# Mutating a minibinder against TsaE

The target was the tRNA threonylcarbamoyladenosine biosynthesis protein TsaE from Campylobacteraceae, or possibly one domain of it.

Target sequence: MSKSCDILALSELKTLVDKLPKDGIVILRGDLSSGKTTLVKAIVKSHGISDIVTSPTFSIMHKYGEIYHYDIYNSGFDGLIKNGLFENLFEDGLHLVEWGDEKLEEMLKKYELPYYVVEIENLGDKRKYSVSNFNI

Starting minibinder, 71 residues: YLEEVARLARKFLNSLGDPVKMKEAYSELIKSLVDGAIYYMAIGDRRLEELMYATARSAWKIYQAVKPLHQ

Co-folded model of the target and the binder:
Amino acid sequence: MSKSCDILALSELKTLVDKLPKDGIVILRGDLSSGKTTLVKAIVKSHGISDIVTSPTFSIMHKYGEIYHYDIYNSGFDGLIKNGLFENLFEDGLHLVEWGDEKLEEMLKKYELPYYVVEIENLGDKRKYSVSNFNI
Amino acid sequence: YLEEVARLARKFLNSLGDPVKMKEAYSELIKSLVDGAIYYMAIGDRRLEELMYATARSAWKIYQAVKPLHQ
């Protein structure tokens, strides 16, 4: 596991996006309104996708081209299992999981699926992004 | 159940030369393995639960290794 931190204004978010993987699994954590969905919008834009991005809190998952955007705030990992979406994390593409919990990480480790965790803290004008890499 | 997993695993391994067939077979196999892991966890069969995990890890690694060769 490796970890890095950046403190970035919104205008500087491309710096973080350029460091994140182009495919695989990225868990996004942070308090409500910390900027998780804003980061997803930046990532989707970086892939050349102009779709309107909103968090799929109730539908659990939306797909934008090669990007799968998940929100498991309400039901956690169990919601992924009940909706047949955990196995979807094995598919090609970039999987952005808002509110990914410790149970999801435990299962990703059991299956040896590589993943990143981005923790976002709102510091007012800027936000602190802590990126942890859980790859082999 | 285990016979079906073995069939899907053979189908996947026999499909590695065709990217369309490989992707379909991979997805079918992964779904079956995840379903099996959940089942064996619920009935307390840790050995079979772990076998499902190990097989899924192998399938994923094979898929990732072969996929670039089709490009």

The site on the target combined a largely hydrophobic patch (I81, F86, F90, M107, Y111, L113 and P114) with the acidic E87, E91, D92 and E112 and the basic K110. The binder met it with helices 2 and 3. All structures and binding effects described here were inferred by computation, and none was measured. Each step mutated the running best, initially the starting binder.

## Step 1: K67E

K67E scored above the starting design and became the running best. On binder helix 3, K67 had rested against target D92 and formed a salt bridge with it. Glutamate put a negative charge beside that aspartate, which would normally be unfavorable, so the contacts did not explain the gain.

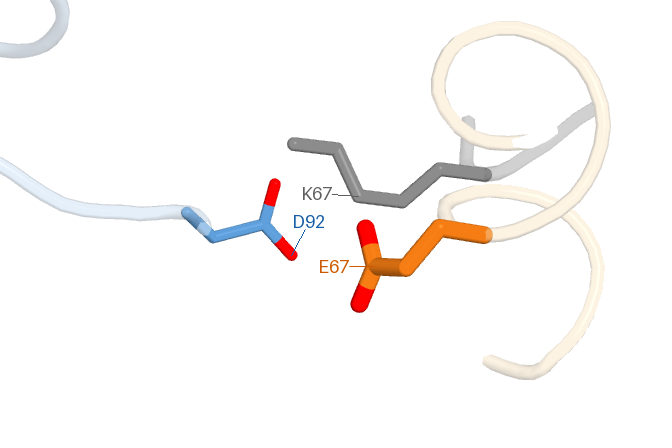
K67E near target D92, with the old side chain in gray, the new one in orange and the target in blue. These views use one predicted model apiece and draw its polar contacts as dashes; the text goes by what most predictions agree on, which may be fewer bonds.

## Step 2: Y26H+K31H

With Y26H+K31H, the modelled interface deteriorated sharply. On binder helix 2, Y26 had lain against target F90 and hydrogen-bonded to its backbone, while K31 had paired with target E87. Histidine is shorter than either and mostly uncharged, so it may have filled neither role. The variant could not be placed reliably, and the two effects were not separable.

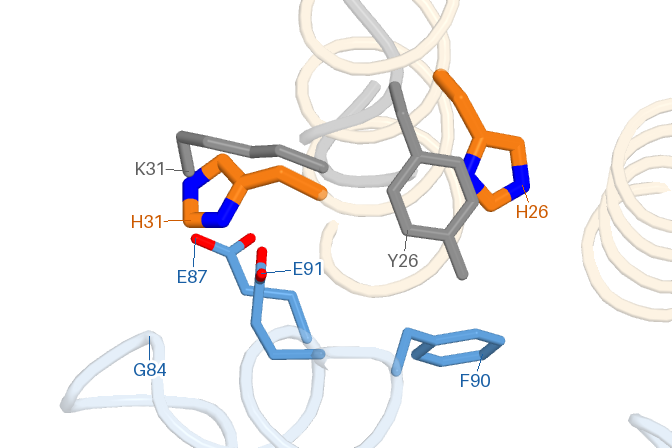
Y26H+K31H with target G84, E87, F90 and E91.

## Step 3: L33P

L33P scored far below the running best. Binder L33 had only grazed target Y111, yet the variant had no dependable binding geometry. Proline lacks the backbone hydrogen bond donor that a helix needs and probably distorted helix 2.

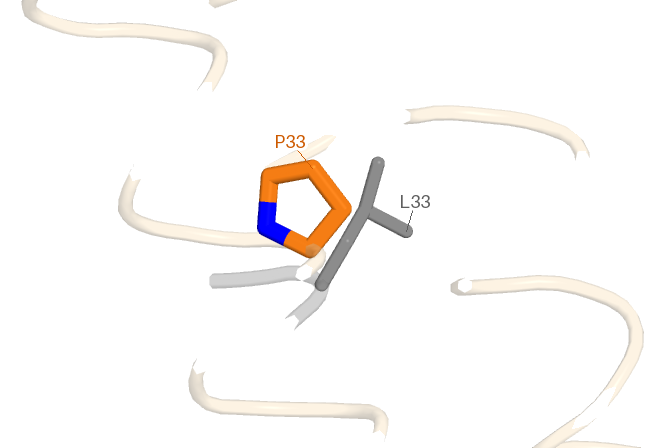
L33P, with no target residue near enough to draw.

## Step 4: S32A

S32A scored about level with the running best and was not kept. Neither serine nor alanine made a lasting target contact from this helix 2 position.

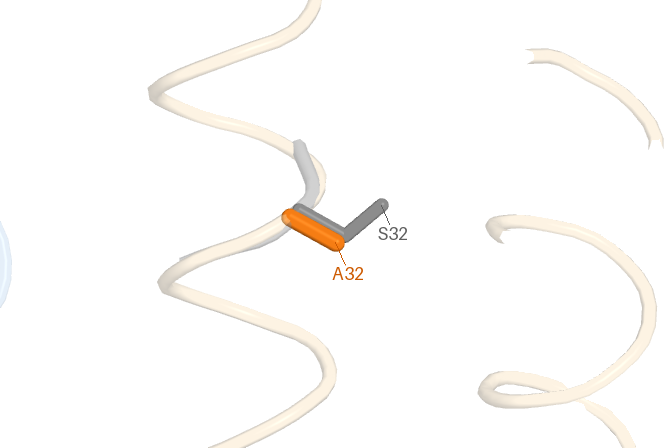
S32A, with no target residue in drawing range.

## Step 5: Y53F

The modelled interface deteriorated greatly with Y53F. On binder helix 3, Y53 had nestled against target M107, K110 and Y111. Phenylalanine removed only the hydroxyl, but the binder's placement became uncertain. This suggested that the hydroxyl mattered, although no hydrogen bond to the target accounted for it.

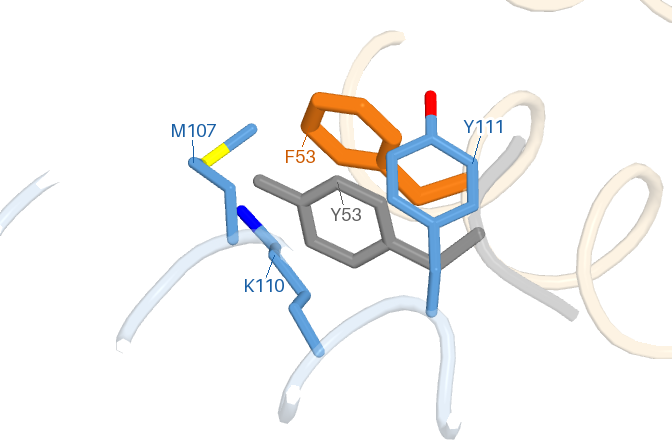
Y53F with target M107, K110 and Y111.

## Step 6: S27R

S27R left the modelled interface about as good as before and was set aside. On binder helix 2, the serine's hydrogen bond to target E91 gave way to arginine packing and a salt bridge. Binder K23 lost its own bridge to E91, so one charge pair may simply have replaced another.

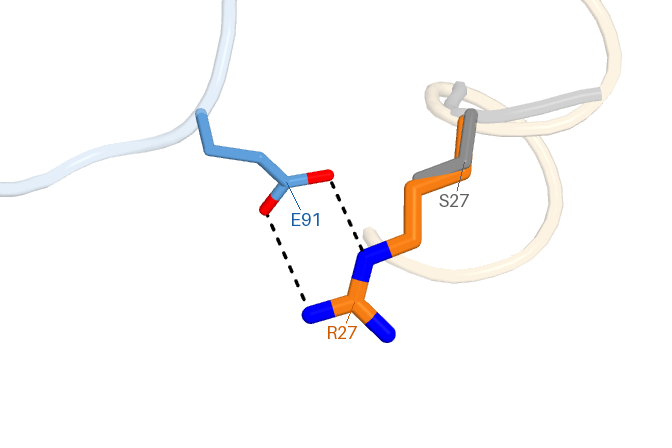
S27R beside target E91.

## Step 7: W60Y

W60Y improved the modelled interface and joined K67E in the running best. Like the tryptophan, this helix 3 tyrosine lay against target F90, L113 and P114, although binder A56 lost a contact with F90. The smaller ring may have fitted the hydrophobic patch more comfortably, but no new contact explained the gain.

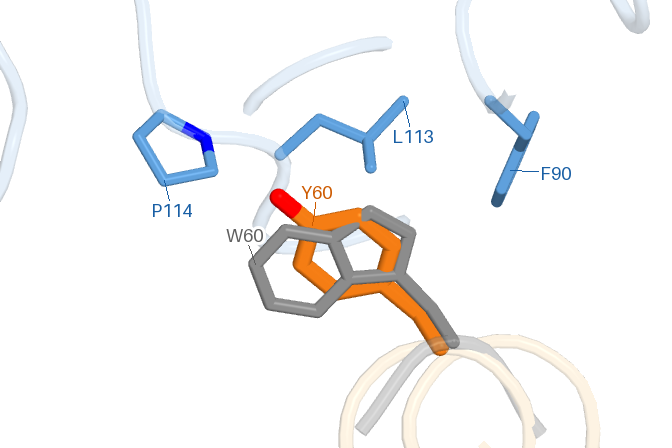
W60Y with target F90, L113 and P114.

## Step 8: K31H+L33F

The pair K31H+L33F scored far below the running best. Binder K31 had bridged to target E87, and binder L33 had brushed target Y111. No reliable arrangement emerged for the variant. The lost charge, crowding by the new ring on helix 2, or both could have been responsible.

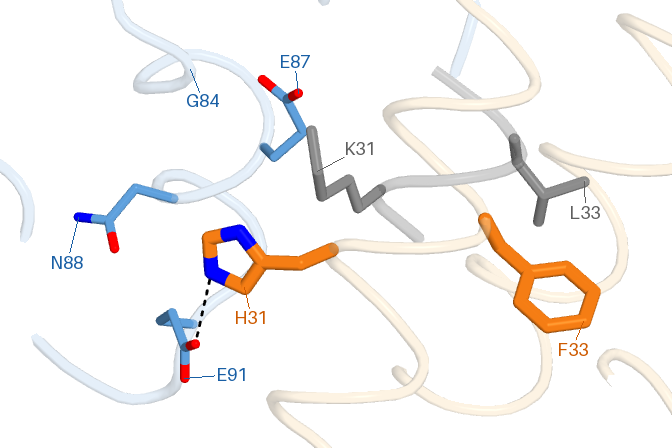
K31H+L33F with target G84, E87, N88 and E91.

## Step 9: Y63Q

After Y63Q, the modelled interface deteriorated severely. Y63 on binder helix 3 had both hydrogen-bonded to target D92 and leaned on it. Glutamine held no stable contact, and binder K23 also lost its bridge to target E91. A polar group without the ring's reach and rigidity was apparently insufficient.

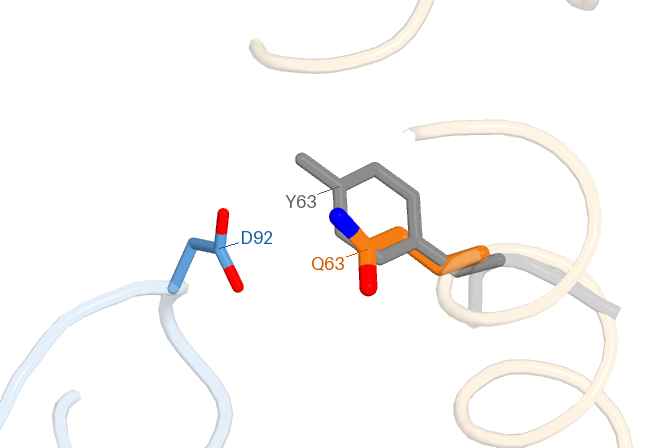
Y63Q with target D92.

## Step 10: D35N

D35N scored roughly the same as the running best and was not carried forward. On binder helix 2, D35 had sat near the similarly charged target E87. Asparagine removed that charge without forming a lasting contact, suggesting that the repulsion had cost little.

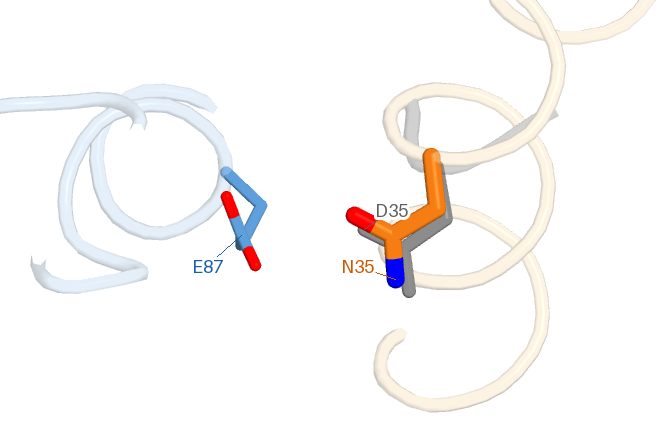
D35N with target E87.

## Step 11: I30T

I30T scored far below the running best. I30 on binder helix 2 had pressed against target E87 and F90, whereas threonine reached only F90. Binder K31 gained packing against E87, but binder Y60 lost touch with F90. The smaller, more polar side chain probably filled this space poorly.

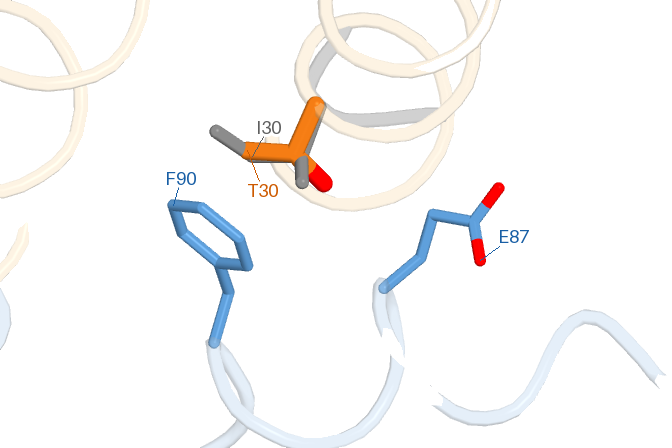
I30T with target E87 and F90.

## Step 12: I30L+E49K

The modelled interface deteriorated markedly with I30L+E49K. Binder I30 had fitted against target E87 and F90, while E49 on binder helix 3 had scarcely reached target K110. The variant's position was uncertain. Leucine's different branching may have spoiled the fit, or the new lysine may have repelled K110.

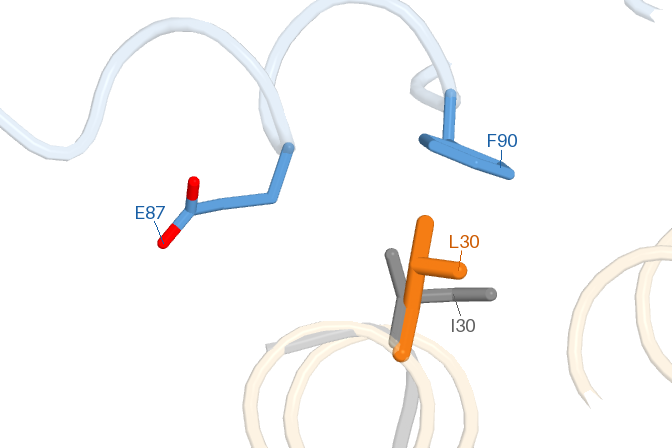
I30L with target E87 and F90, the variant overlaid on the earlier design's pose.

## Step 13: Y53L+K61R

Together, Y53L+K61R scored far below the running best. On binder helix 3, Y53 had contacted target M107, K110 and Y111, and K61 had paired with target E112. No trustworthy placement remained. Losing the tyrosine was a plausible cause given step 5, but the arginine's effect was not isolated.

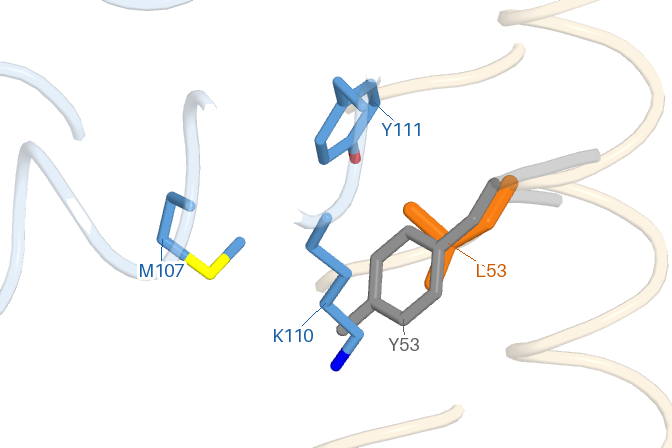
Y53L with target M107, K110 and Y111.

## Step 14: G36A+E67K

G36A+E67K scored above the running best and replaced it, with W60Y retained. Binder K67 regained its packing and salt bridge with target D92. Binder position 36 made no steady target contact either way, though alanine may have stabilized helix 2 relative to flexible glycine. Neither mutation could be credited alone, especially as step 1 had favored glutamate at position 67.

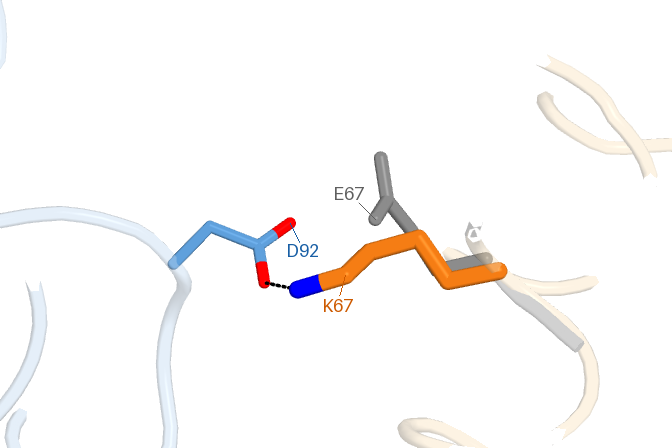
E67K beside target D92.

## Step 15: L33F+R57D

With L33F+R57D, the modelled interface deteriorated steeply. R57 on binder helix 3 had hydrogen-bonded to the backbone of target K110, lain along target Y111 and E112, and formed a salt bridge with E112. Binder L33 had only skimmed Y111. The variant could not be positioned with confidence. Charge reversal was a likely burden, but L33F, also present in step 8, may have contributed.

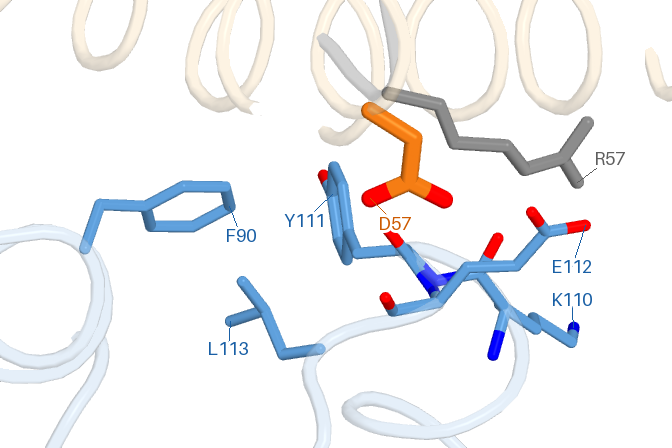
R57D with target F90, K110, Y111, E112 and L113, the variant overlaid on the earlier design's pose.

## Step 16: G17S

G17S made no appreciable difference to the modelled interface and was dropped. This binder loop position had no persistent target contact with either residue.

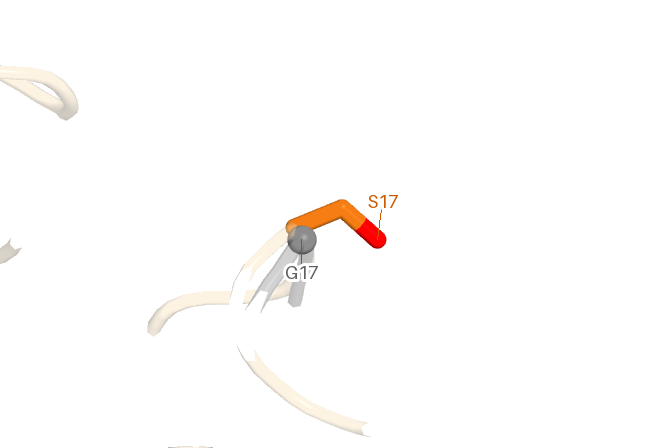
G17S, with no target residue close enough to show.

## Step 17: M41K

M41K scored on a par with the running best, which stayed unchanged. M41 on binder helix 2 had made no stable target contact. Lysine brought a positive charge near target K103, apparently at little cost, perhaps because both side chains are flexible.

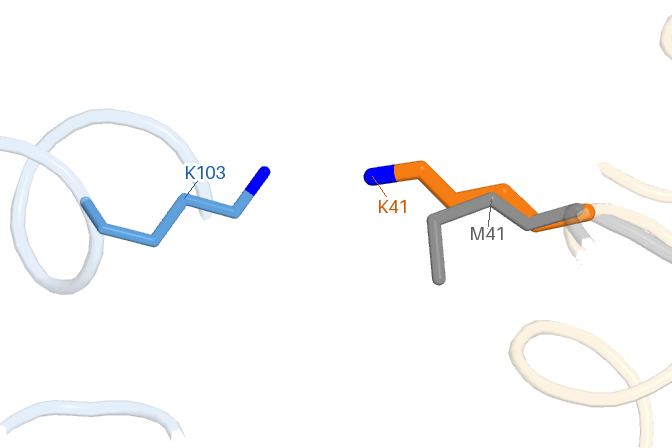
M41K with target K103.

## Step 18: Y60R

The modelled interface held about even with Y60R, which was not adopted. In the running best, binder Y60 touched target L113 and P114, whereas arginine touched target F90 and L113. Binder K31 gained packing against target E87, but binder Y26 lost its hydrogen bond to the F90 backbone, and binder K61 its bridge to target E112. Arginine's long hydrocarbon stem may have stood in for the ring.

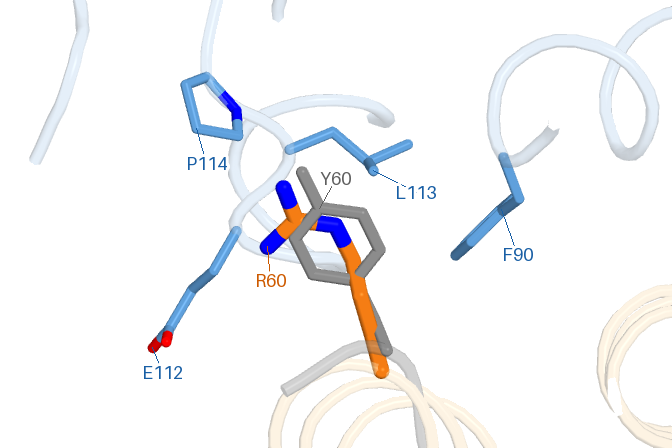
Y60R with target F90, E112, L113 and P114.

## Step 19: R57E

R57E scored far below the running best. The binder's new glutamate still touched target E112, but like charges replaced the salt bridge, and the contacts with target K110 and Y111 disappeared. Binder K61 also lost its bridge to E112, while binder A56 gained contact with target F90. This single mutation supported the inference that arginine's charge and reach suited position 57.

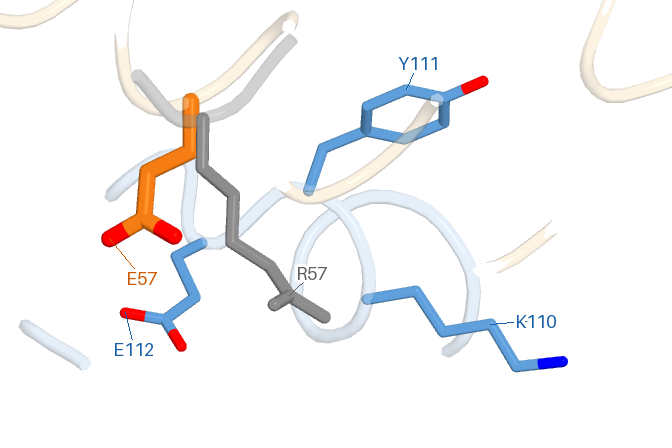
R57E with target K110, Y111 and E112.

## The resulting design

The overall best came from step 14 and scored far above the start, with a confidently predicted interface. It carried G36A+W60Y, position 67 having returned to lysine.

Final sequence: YLEEVARLARKFLNSLGDPVKMKEAYSELIKSLVDAAIYYMAIGDRRLEELMYATARSAYKIYQAVKPLHQ

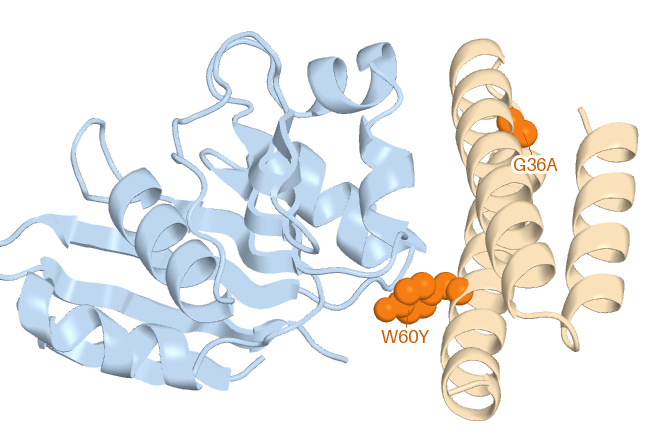
The whole final complex, with the target in pale blue, the binder in pale orange and side chains that differ from the start as orange spheres.

## What this target wants from a binder

The predictions favored close packing on the target's hydrophobic patch, with positive or hydrogen-bonding partners for its acidic residues. Single mutations gave the clearest support for the binder's branched, hydrophobic I30 against target E87 and F90, and for its positive R57 at target E112. They also supported tyrosine at binder position 53, against target M107, K110 and Y111, and at position 63, against target D92.

Binder position 60 favored tyrosine over tryptophan and tolerated arginine. Binder Y26, K31, A36 and K61 belonged to the best design but were never tested singly, and the preferred charge at position 67 remained unsettled.

On the binder, the predictions argued against proline at 33, threonine at 30, an acid at 57, and replacing Y53 or Y63. Adding a salt bridge at 27 or removing a like charge at 35 brought no clear predicted benefit.